# Antibody variants against a DUF1778 domain-containing protein

The target is a DUF1778 domain-containing protein from Sphingomonadaceae: MGSVDLSKMQTQIRSMTFERGTPDQIALWRDDLAEARANLVIEGLVPTADDDEMFAMMLDEGVPPRLMPSLILQLYPQDGRR

The starting antibody Fv, numbered sequentially along each chain: VH: QVQLQESGPGLVKPSETLSLTCTVSGFSVSSAAWHWVRQAPGKGLEWLGVIFKDERTYYNTPFTSRLTISVDTSKNQFSLKLSSVTAADTAVYYCARDFDLALDHWGQGTLVTVSS VL: EIVLTQSPDFQSVTPKEKVTITCRASQSVASPIHWYQQKPDQSPKLLIKHDNELESGIPSRFSGSGSGTDFTLTINSLEAEDAATYYCQQFNINSTTFGQGTKLEIK

Predicted structure:
């Protein structure tokens, strides 16, 4: 169970320019991500606590879901990657 | 209405430094990421690099030792310096705004010729 | 490093024809693909962002689709003014890549 440091990822996200979600949009996106998470658990793909923290940070920064896969792939630290 | 305008010498001697400036109007240079892209005559687009709002820079691999991108917030400009140029660096140079992860505004481009 | 390969490199087309241009990534990408149009002696212009989102002011005859490694730009009824070179672009925060371009000419 790794403890990942998200401060670098958060700083990079803050330096980027994209249309950030409003509080109402973020609430809807939080619900959407919760449903997606539940579907992963049904498939046996349980997100880690670090994964949950990473998604919460992106929602707090107003990252729309359509950008999340790209930002995760490029910025999220994982074992020995990048 | 965001507008970008490249400026700088159109002729640069081999081995010297190519220096260009992009002047931004209608938008704060500190509020976006900014790219340089070039196009050799008759060729496709070649990405050179980006500077983010925190002034962190990333350069295309062939240019990492020769390229510097910087920003001047007091003049609302960002710039490119490419050292040790050769004829292969002859191209039209474009500046572009990164918004929503796409290059949504481009300058008109400026031709730089590297020749003795 | 991601390489984007467009197909075809060149196509001579007839007005009103449906035209499809492909962009293939060398490995699966989660990153958005954008499409640009460049007319002779002009700057590139953003046509489609994030795979399939039409940029404001772009005619609805343009559309984009695809995912993973295979992406397409479609011009549903070609107009004469669509003669141009088209580029796909994969966004990468640390490195952005363009396809080599697809040139469309009118027969």
């Amino acid at each position: 169970m790794g403890s990942v440091d998200l401060s670098k990822m958060q700083t990079q996200i803050r330096s980027m320019t994209f249309e950030r979600g409003t509080p109402d949009q973020i609430a809807l996106w939080r619900d959407d991500l919760a449903e997606a998470r539940a579907n992963l658990v049904i498939e046996g793909l349980v997100p880690t606590a670090d994964d949950d923290e990473m998604f919460a940070m992106m929602l707090d920064e107003g990252v729309p879901p359509r950008l999340m896969p790209s930002l995760i792939l490029q910025l999220y630290p994982q074992d020995g990657r990048r | 209405q965001v507008q970008l305008q490249e400026s700088g010498p159109g002729l640069v001697k081999p081995s010297e430094t190519l220096s260009l400036t992009c002047t931004v109007s209608g938008f704060s240079v500190s509020s976006a990421a900014w790219h340089w892209v070039r196009q050799a005559p008759g060729k496709g687009l070649e990405w050179l690099g980006v500077i983010f709002k925190d002034e962190r820079t990333y350069y295309n691999t062939p240019f990492t030792s020769r390229l510097t991108i910087s920003v001047d917030t007091s003049k609302n400009q960002f710039s490119l310096k490419l050292s040790s140029v050769t004829a292969a660096d002859t191209a039209v140079y474009y500046c572009a705004r990164d918004f929503d992860l796409a290059l949504d505004h481009w300058g008109q481009g400026t031709l730089v010729t590297v020749s003795s | 490093e991601i390489v984007l390969t467009q197909s075809p490199d060149f196509q001579s087309v007839t007005p009103k024809e449906k035209v499809t241009i492909t962009c293939r990534a060398s490995q699966s990408v989660a990153s958005p693909i954008h499409w640009y149009q460049q007319k002779p002696d002009q700057s590139p212009k953003l046509l489609i962002k994030h795979d399939n989102e039409l940029e404001s002011g772009i005619p609805s005859r343009f559309s984009g689709s695809g995912s993973g490694t295979d992406f397409t730009l479609t011009i549903n009824s070609l107009e004469a003014e669509d003669a141009a070179t088209y580029y796909c672009q994969q966004f990468n925060i640390n490195s952005t890549t363009f396809g080599q371009g697809t040139k469309l000419e009118i027969k």

Every structure and binding effect described here is computed, not measured.

## The rim of the interface

In which direction do arginine in place of heavy-chain Asp54 and leucine in place of light-chain His50 push binding?

Prediction: Downward. Asp54 originally rests against target Ser15, and His50 hydrogen-bonds to target Arg66. The changes reverse a charge and remove a polar ring, but the variant cannot be placed reliably, so the cause is uncertain.

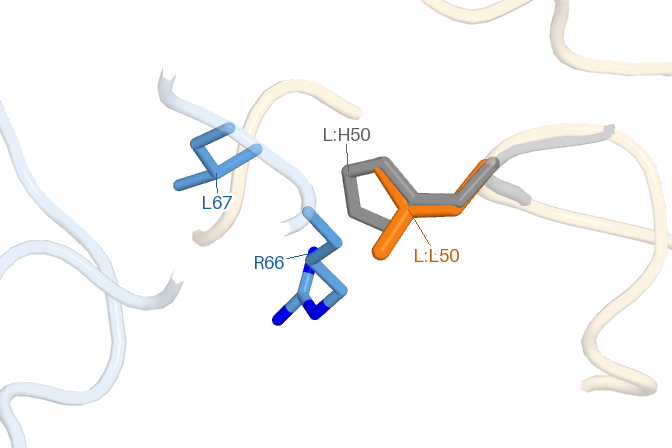
Leucine (orange) in place of light-chain His50 (gray) near target Arg66 and Leu67 (blue), overlaid on the earlier pose. The close-ups each come from a single predicted structure, whose polar contacts are dashed; the discussion ignores those that don't recur across predictions.

With leucine in place of heavy-chain Tyr58 and tyrosine in place of heavy-chain Phe99, does the binder hold on any differently?

Prediction: Yes, its hold weakens. Leucine lacks the hydroxyl for Tyr58's hydrogen bond to target Gln12, while tyrosine adds one to the ring that meets target Thr17. No dependable pose shows which matters.

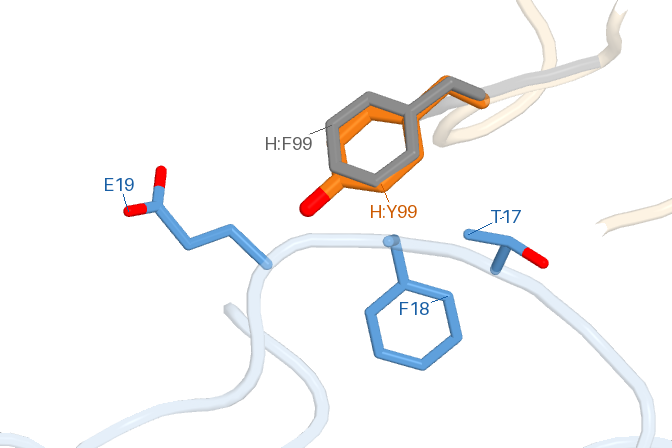
Tyrosine in place of heavy-chain Phe99 near target Thr17 and Phe18, overlaid on the earlier pose.

Is binding preserved with leucine in place of heavy-chain Asp54 and lysine in place of heavy-chain Arg56?

Prediction: Yes, essentially. Leu54 gives up the contact with target Ser15, which suggests it is dispensable. Lys56 keeps a positive charge and still grazes target Gln12. Neither change is kept.

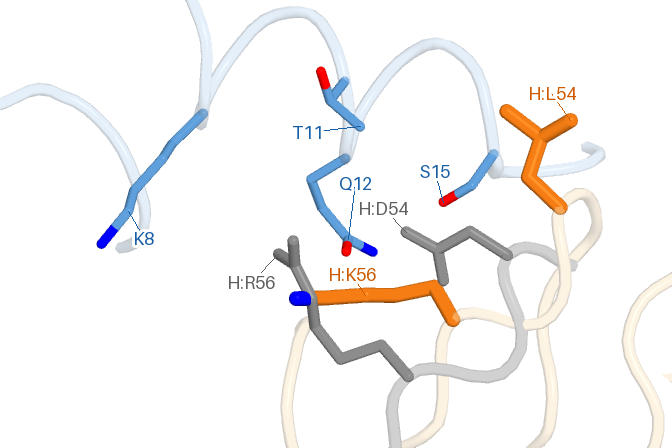
Leucine and lysine in place of heavy-chain Asp54 and Arg56, near target Gln12 and Ser15.

What's the verdict on phenylalanine in place of light-chain Ala30 and threonine in place of light-chain Pro32?

Prediction: Neutral. The larger Phe30 reaches target Leu73 as well as Pro69, perhaps offsetting a lost hydrogen bond between light-chain Ser31 and target Gln74. Thr32 only skims the surface. The starting design stays.

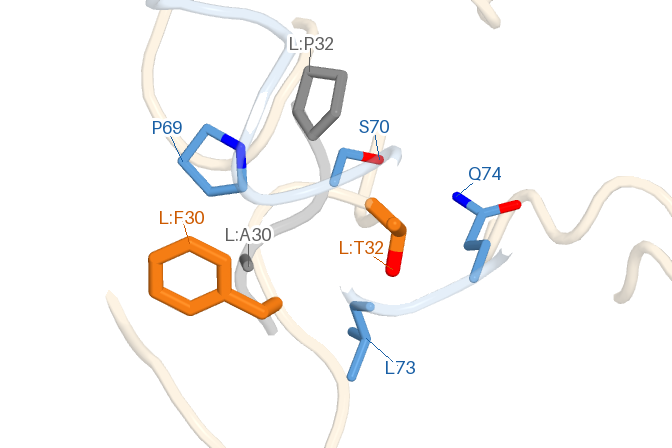
Phenylalanine and threonine in place of light-chain Ala30 and Pro32, near target Pro69, Ser70, Leu73 and Gln74.

Do phenylalanine in place of heavy-chain Leu103 and serine in place of light-chain Pro32 make binding tighter?

Prediction: Yes, and both are carried forward. The contacts do not readily explain why: position 103 has no lasting target contact, and Ser32, like proline, only brushes target Ser70. Elsewhere, heavy-chain Arg56 gains a hydrogen bond to target Ser15, while other hydrogen bonds disappear.

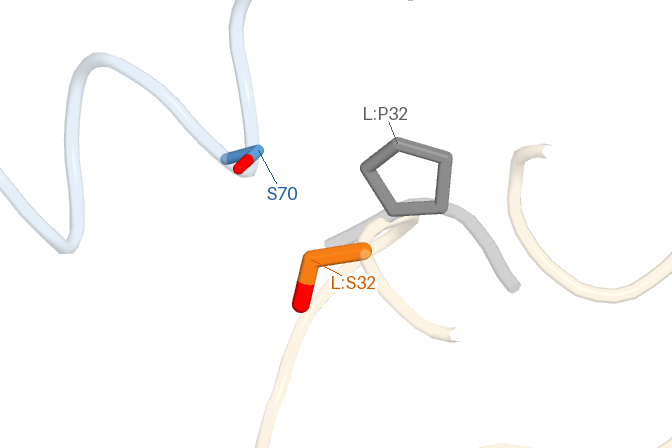
Serine in place of light-chain Pro32, beside target Ser70.

## The light chain along the target helix

Which way does binding move with isoleucine in place of light-chain Val29 and serine in place of light-chain Phe91?

Prediction: Downward from the best design so far. Phe91 lies against target Met16 and hydrogen-bonds through its backbone to target Gln74, and serine loses both contacts. Removing a ring from the nonpolar methionine plausibly hurts, though Ile29 also loses a faint contact with target Leu73.

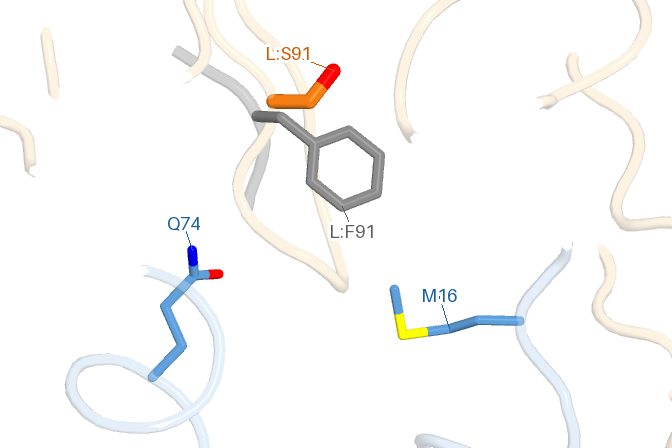
Serine in place of light-chain Phe91, near target Met16 and Gln74.

If we swap in leucine in place of light-chain Ser32 and tyrosine in place of light-chain Phe91, does the hold change?

Prediction: Yes, it improves, making this the best design so far. Leu32 sits more fully against target Ser70, while Tyr91 preserves the aromatic contact with target Met16 and the backbone bond to target Gln74. Either change could be responsible.

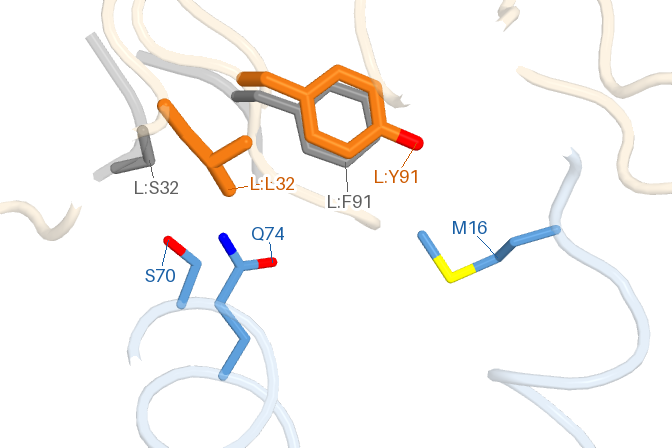
Leucine and tyrosine in place of light-chain Ser32 and Phe91, near target Met16, Ser70 and Gln74.

Is binding preserved with alanine in place of light-chain Glu53 and proline in place of light-chain Tyr91?

Prediction: No, it is greatly reduced. Alanine removes the salt bridge to target Arg66. Proline, which constrains the backbone, loses the contact with target Met16 and the bond to target Gln74. Both changes may contribute.

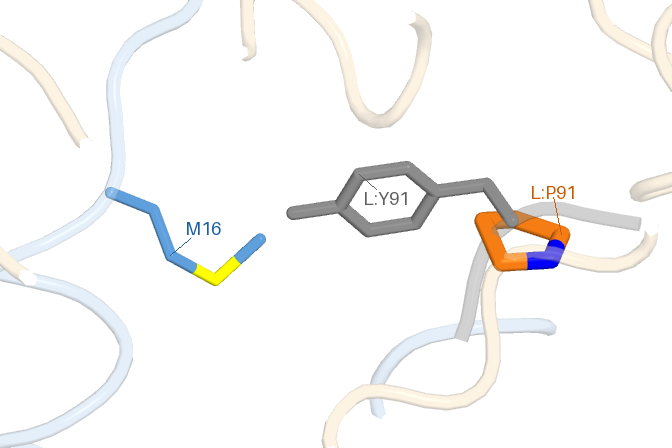
Proline in place of light-chain Tyr91, near target Met16.

What's the verdict on valine in place of light-chain His50 and serine in place of light-chain Asn92?

Prediction: Neutral, and neither is kept. Valine drops the hydrogen bond to target Arg66, which therefore seems optional. Position 92 only grazes target Gln74 before and after.

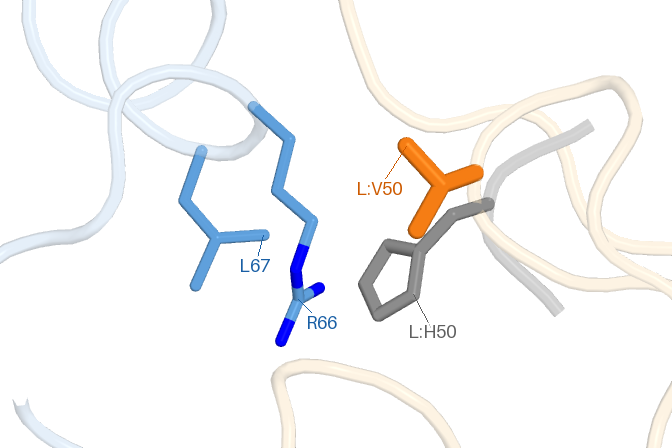
Valine in place of light-chain His50, near target Arg66 and Leu67.

## Around target Ser15, Met16 and Thr17

With glycine in place of both heavy-chain Ser31 and Asp54, does the variant bind more tightly than the best design so far?

Prediction: No, binding is far weaker. Gly31 retains the backbone bond to target Thr17, but Gly54 leaves target Ser15, and heavy-chain Lys53 and light-chain Tyr91 stop nestling against target Met16. Since losing the Ser15 contact is tolerated with Leu54, added loop flexibility is a likelier explanation.

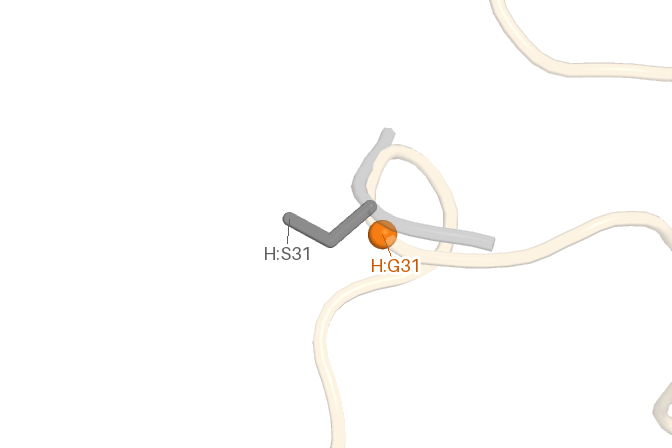
Glycine in place of heavy-chain Ser31, with no target residue close enough to draw.

In which direction do arginine in place of heavy-chain Lys53 and leucine in place of heavy-chain Phe99 push binding?

Prediction: Downward. Arg53 still hydrogen-bonds to the target backbone, and Leu99 still meets target Thr17. However, heavy-chain positions 52 and 53 lose their close fit against target Met16, which new hydrogen bonds elsewhere apparently cannot repay.

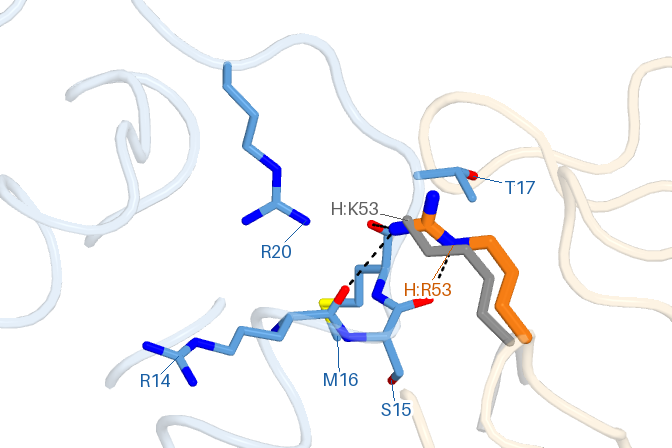
Arginine in place of heavy-chain Lys53, near target Arg14 through Thr17 and Arg20.

With threonine in place of heavy-chain Asp100 and histidine in place of light-chain Ile93, does the binder hold on differently?

Prediction: Yes, more weakly, and in another pose. Thr100 loses the salt bridge to target Arg66 and the backbone pairing with target Thr17. Ile93 touches target Gln12, Met16, Gln74 and Leu75, whereas the more polar histidine meets Ser70 and Leu73. Both original residues may help anchor the pose.

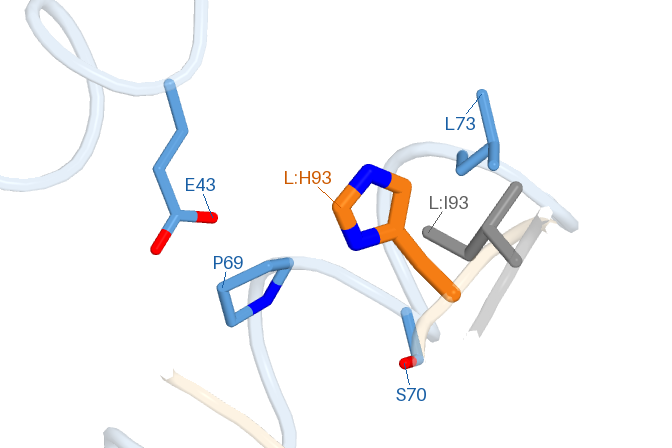
Histidine in place of light-chain Ile93 near target Ser70 and Leu73, with the old binder overlaid on the new pose.

Is binding preserved with tyrosine in place of heavy-chain Lys53 and phenylalanine in place of heavy-chain Asp100?

Prediction: No, it falls sharply. Bulky rings replace the lysine that bonds to the target backbone and the aspartate that pairs with target Arg66. Those interactions probably suffer, but no trustworthy pose confirms it.

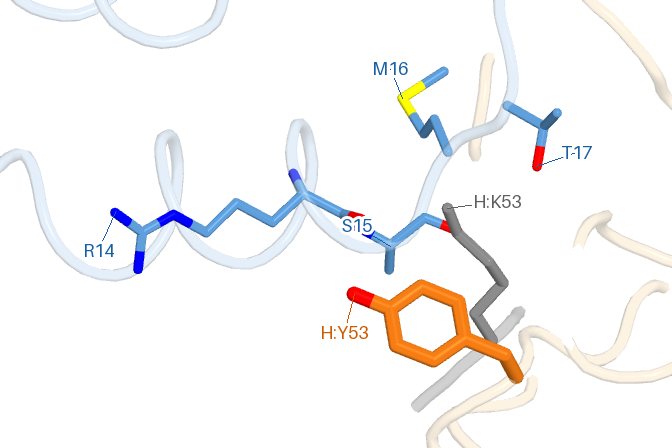
Tyrosine in place of heavy-chain Lys53 near target Arg14 through Thr17, overlaid on the earlier pose.

What's the verdict on valine in place of heavy-chain Phe99 and serine in place of light-chain Leu32?

Prediction: Favourable, and both are carried forward. The smaller Val99 still rests against target Thr17, so a ring seems unnecessary there. The restored Ser32 eases off target Ser70, and light-chain His50 gains contact with target Leu67. Neither change can be credited alone.

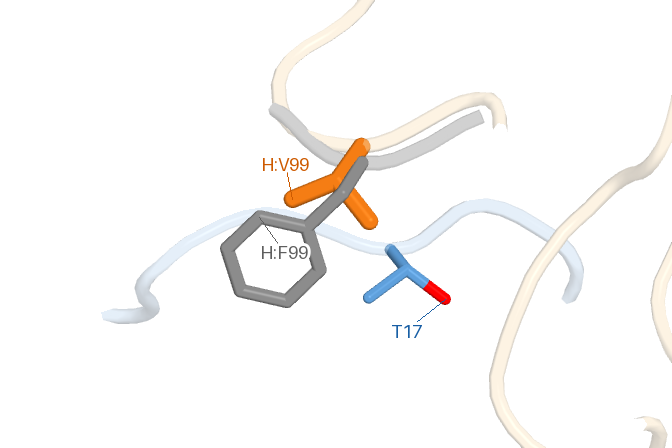
Valine in place of heavy-chain Phe99, beside target Thr17.

## The nonpolar patch and its flanks

Do methionine in place of heavy-chain Phe52 and phenylalanine in place of heavy-chain Leu101 tighten binding?

Prediction: No, it is far weaker. Met52 keeps the contacts with target Ser15 and Met16, and Phe101 adds target Phe18 and Leu67 to Met16 and Leu71. Yet heavy-chain Ser31 and Val99 lose their interactions with target Thr17, suggesting that extra bulk or the altered shape disturbs the neighbouring fit.

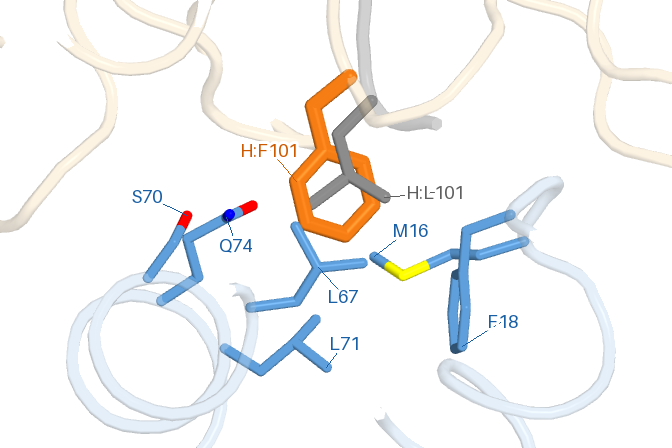
Phenylalanine in place of heavy-chain Leu101, among target Met16, Phe18, Leu67 and Leu71.

Which way do glycine in place of light-chain Ala30 and aspartate in place of light-chain Asn92 push binding?

Prediction: Steeply downward. Gly30 loses the contact with target Pro69, and Asp92 only skims target Gln74, which asparagine now lies against. A missing methyl group, a looser loop or the new charge could each contribute.

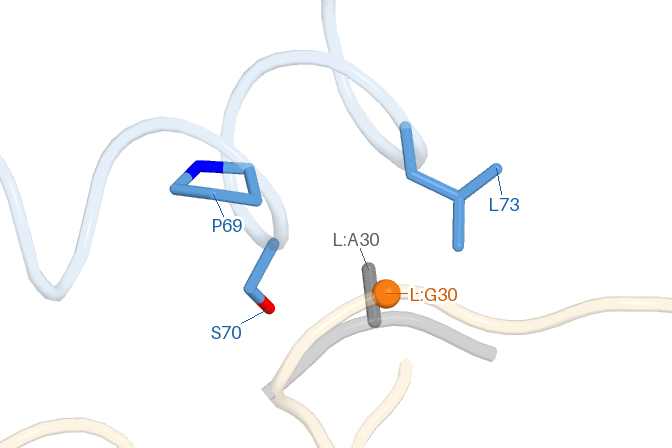
Glycine in place of light-chain Ala30, near target Pro69, Ser70 and Leu73.

With arginine in place of both heavy-chain Ala33 and Lys53, does the hold change?

Prediction: Yes, it becomes much weaker. Ala33 sits just by target Thr17, and Lys53 already lies near the positive target Arg20. Crowding and repulsion are plausible, but the variant's placement is too uncertain to tell.

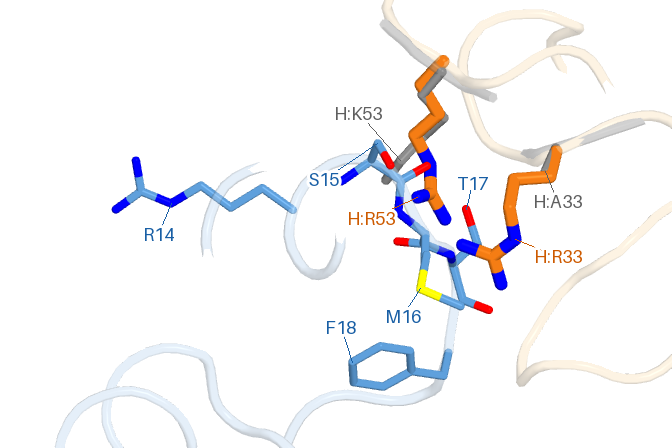
Arginine in place of heavy-chain Ala33 and Lys53 near target Arg14 through Phe18, overlaid on the earlier pose.

## The whole interface

The best design overall carries heavy-chain Val99 and Phe103 with light-chain Ser32 and Tyr91. It has a confidently modelled interface and is predicted to bind far better than the start.

Its sequence: VH: QVQLQESGPGLVKPSETLSLTCTVSGFSVSSAAWHWVRQAPGKGLEWLGVIFKDERTYYNTPFTSRLTISVDTSKNQFSLKLSSVTAADTAVYYCARDVDLAFDHWGQGTLVTVSS VL: EIVLTQSPDFQSVTPKEKVTITCRASQSVASSIHWYQQKPDQSPKLLIKHDNELESGIPSRFSGSGSGTDFTLTINSLEAEDAATYYCQQYNINSTTFGQGTKLEIK

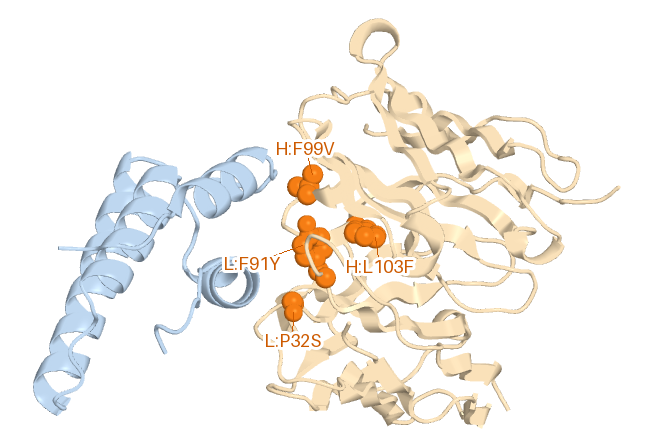
The final complex, with the target pale blue, the binder pale orange and side chains that differ from the start as orange spheres.

The predictions favour nonpolar side chains surrounding target Met16: heavy-chain Phe52 and Leu101, light-chain Ile93 and an aromatic ring at light-chain position 91. They also favour heavy-chain Lys53 along the target backbone, and acidic heavy-chain Asp100 and light-chain Glu53 beside target Arg66. Backbone hydrogen bonds hold target Thr17 and Gln74, and a compact valine suffices at heavy-chain position 99.

Because the changes come in pairs, these preferences are inferences. The predictions argue against adding glycines to the contact loops, removing the acids near target Arg66, stripping the ring from light-chain position 91, or enlarging heavy-chain positions 33, 53 and 101.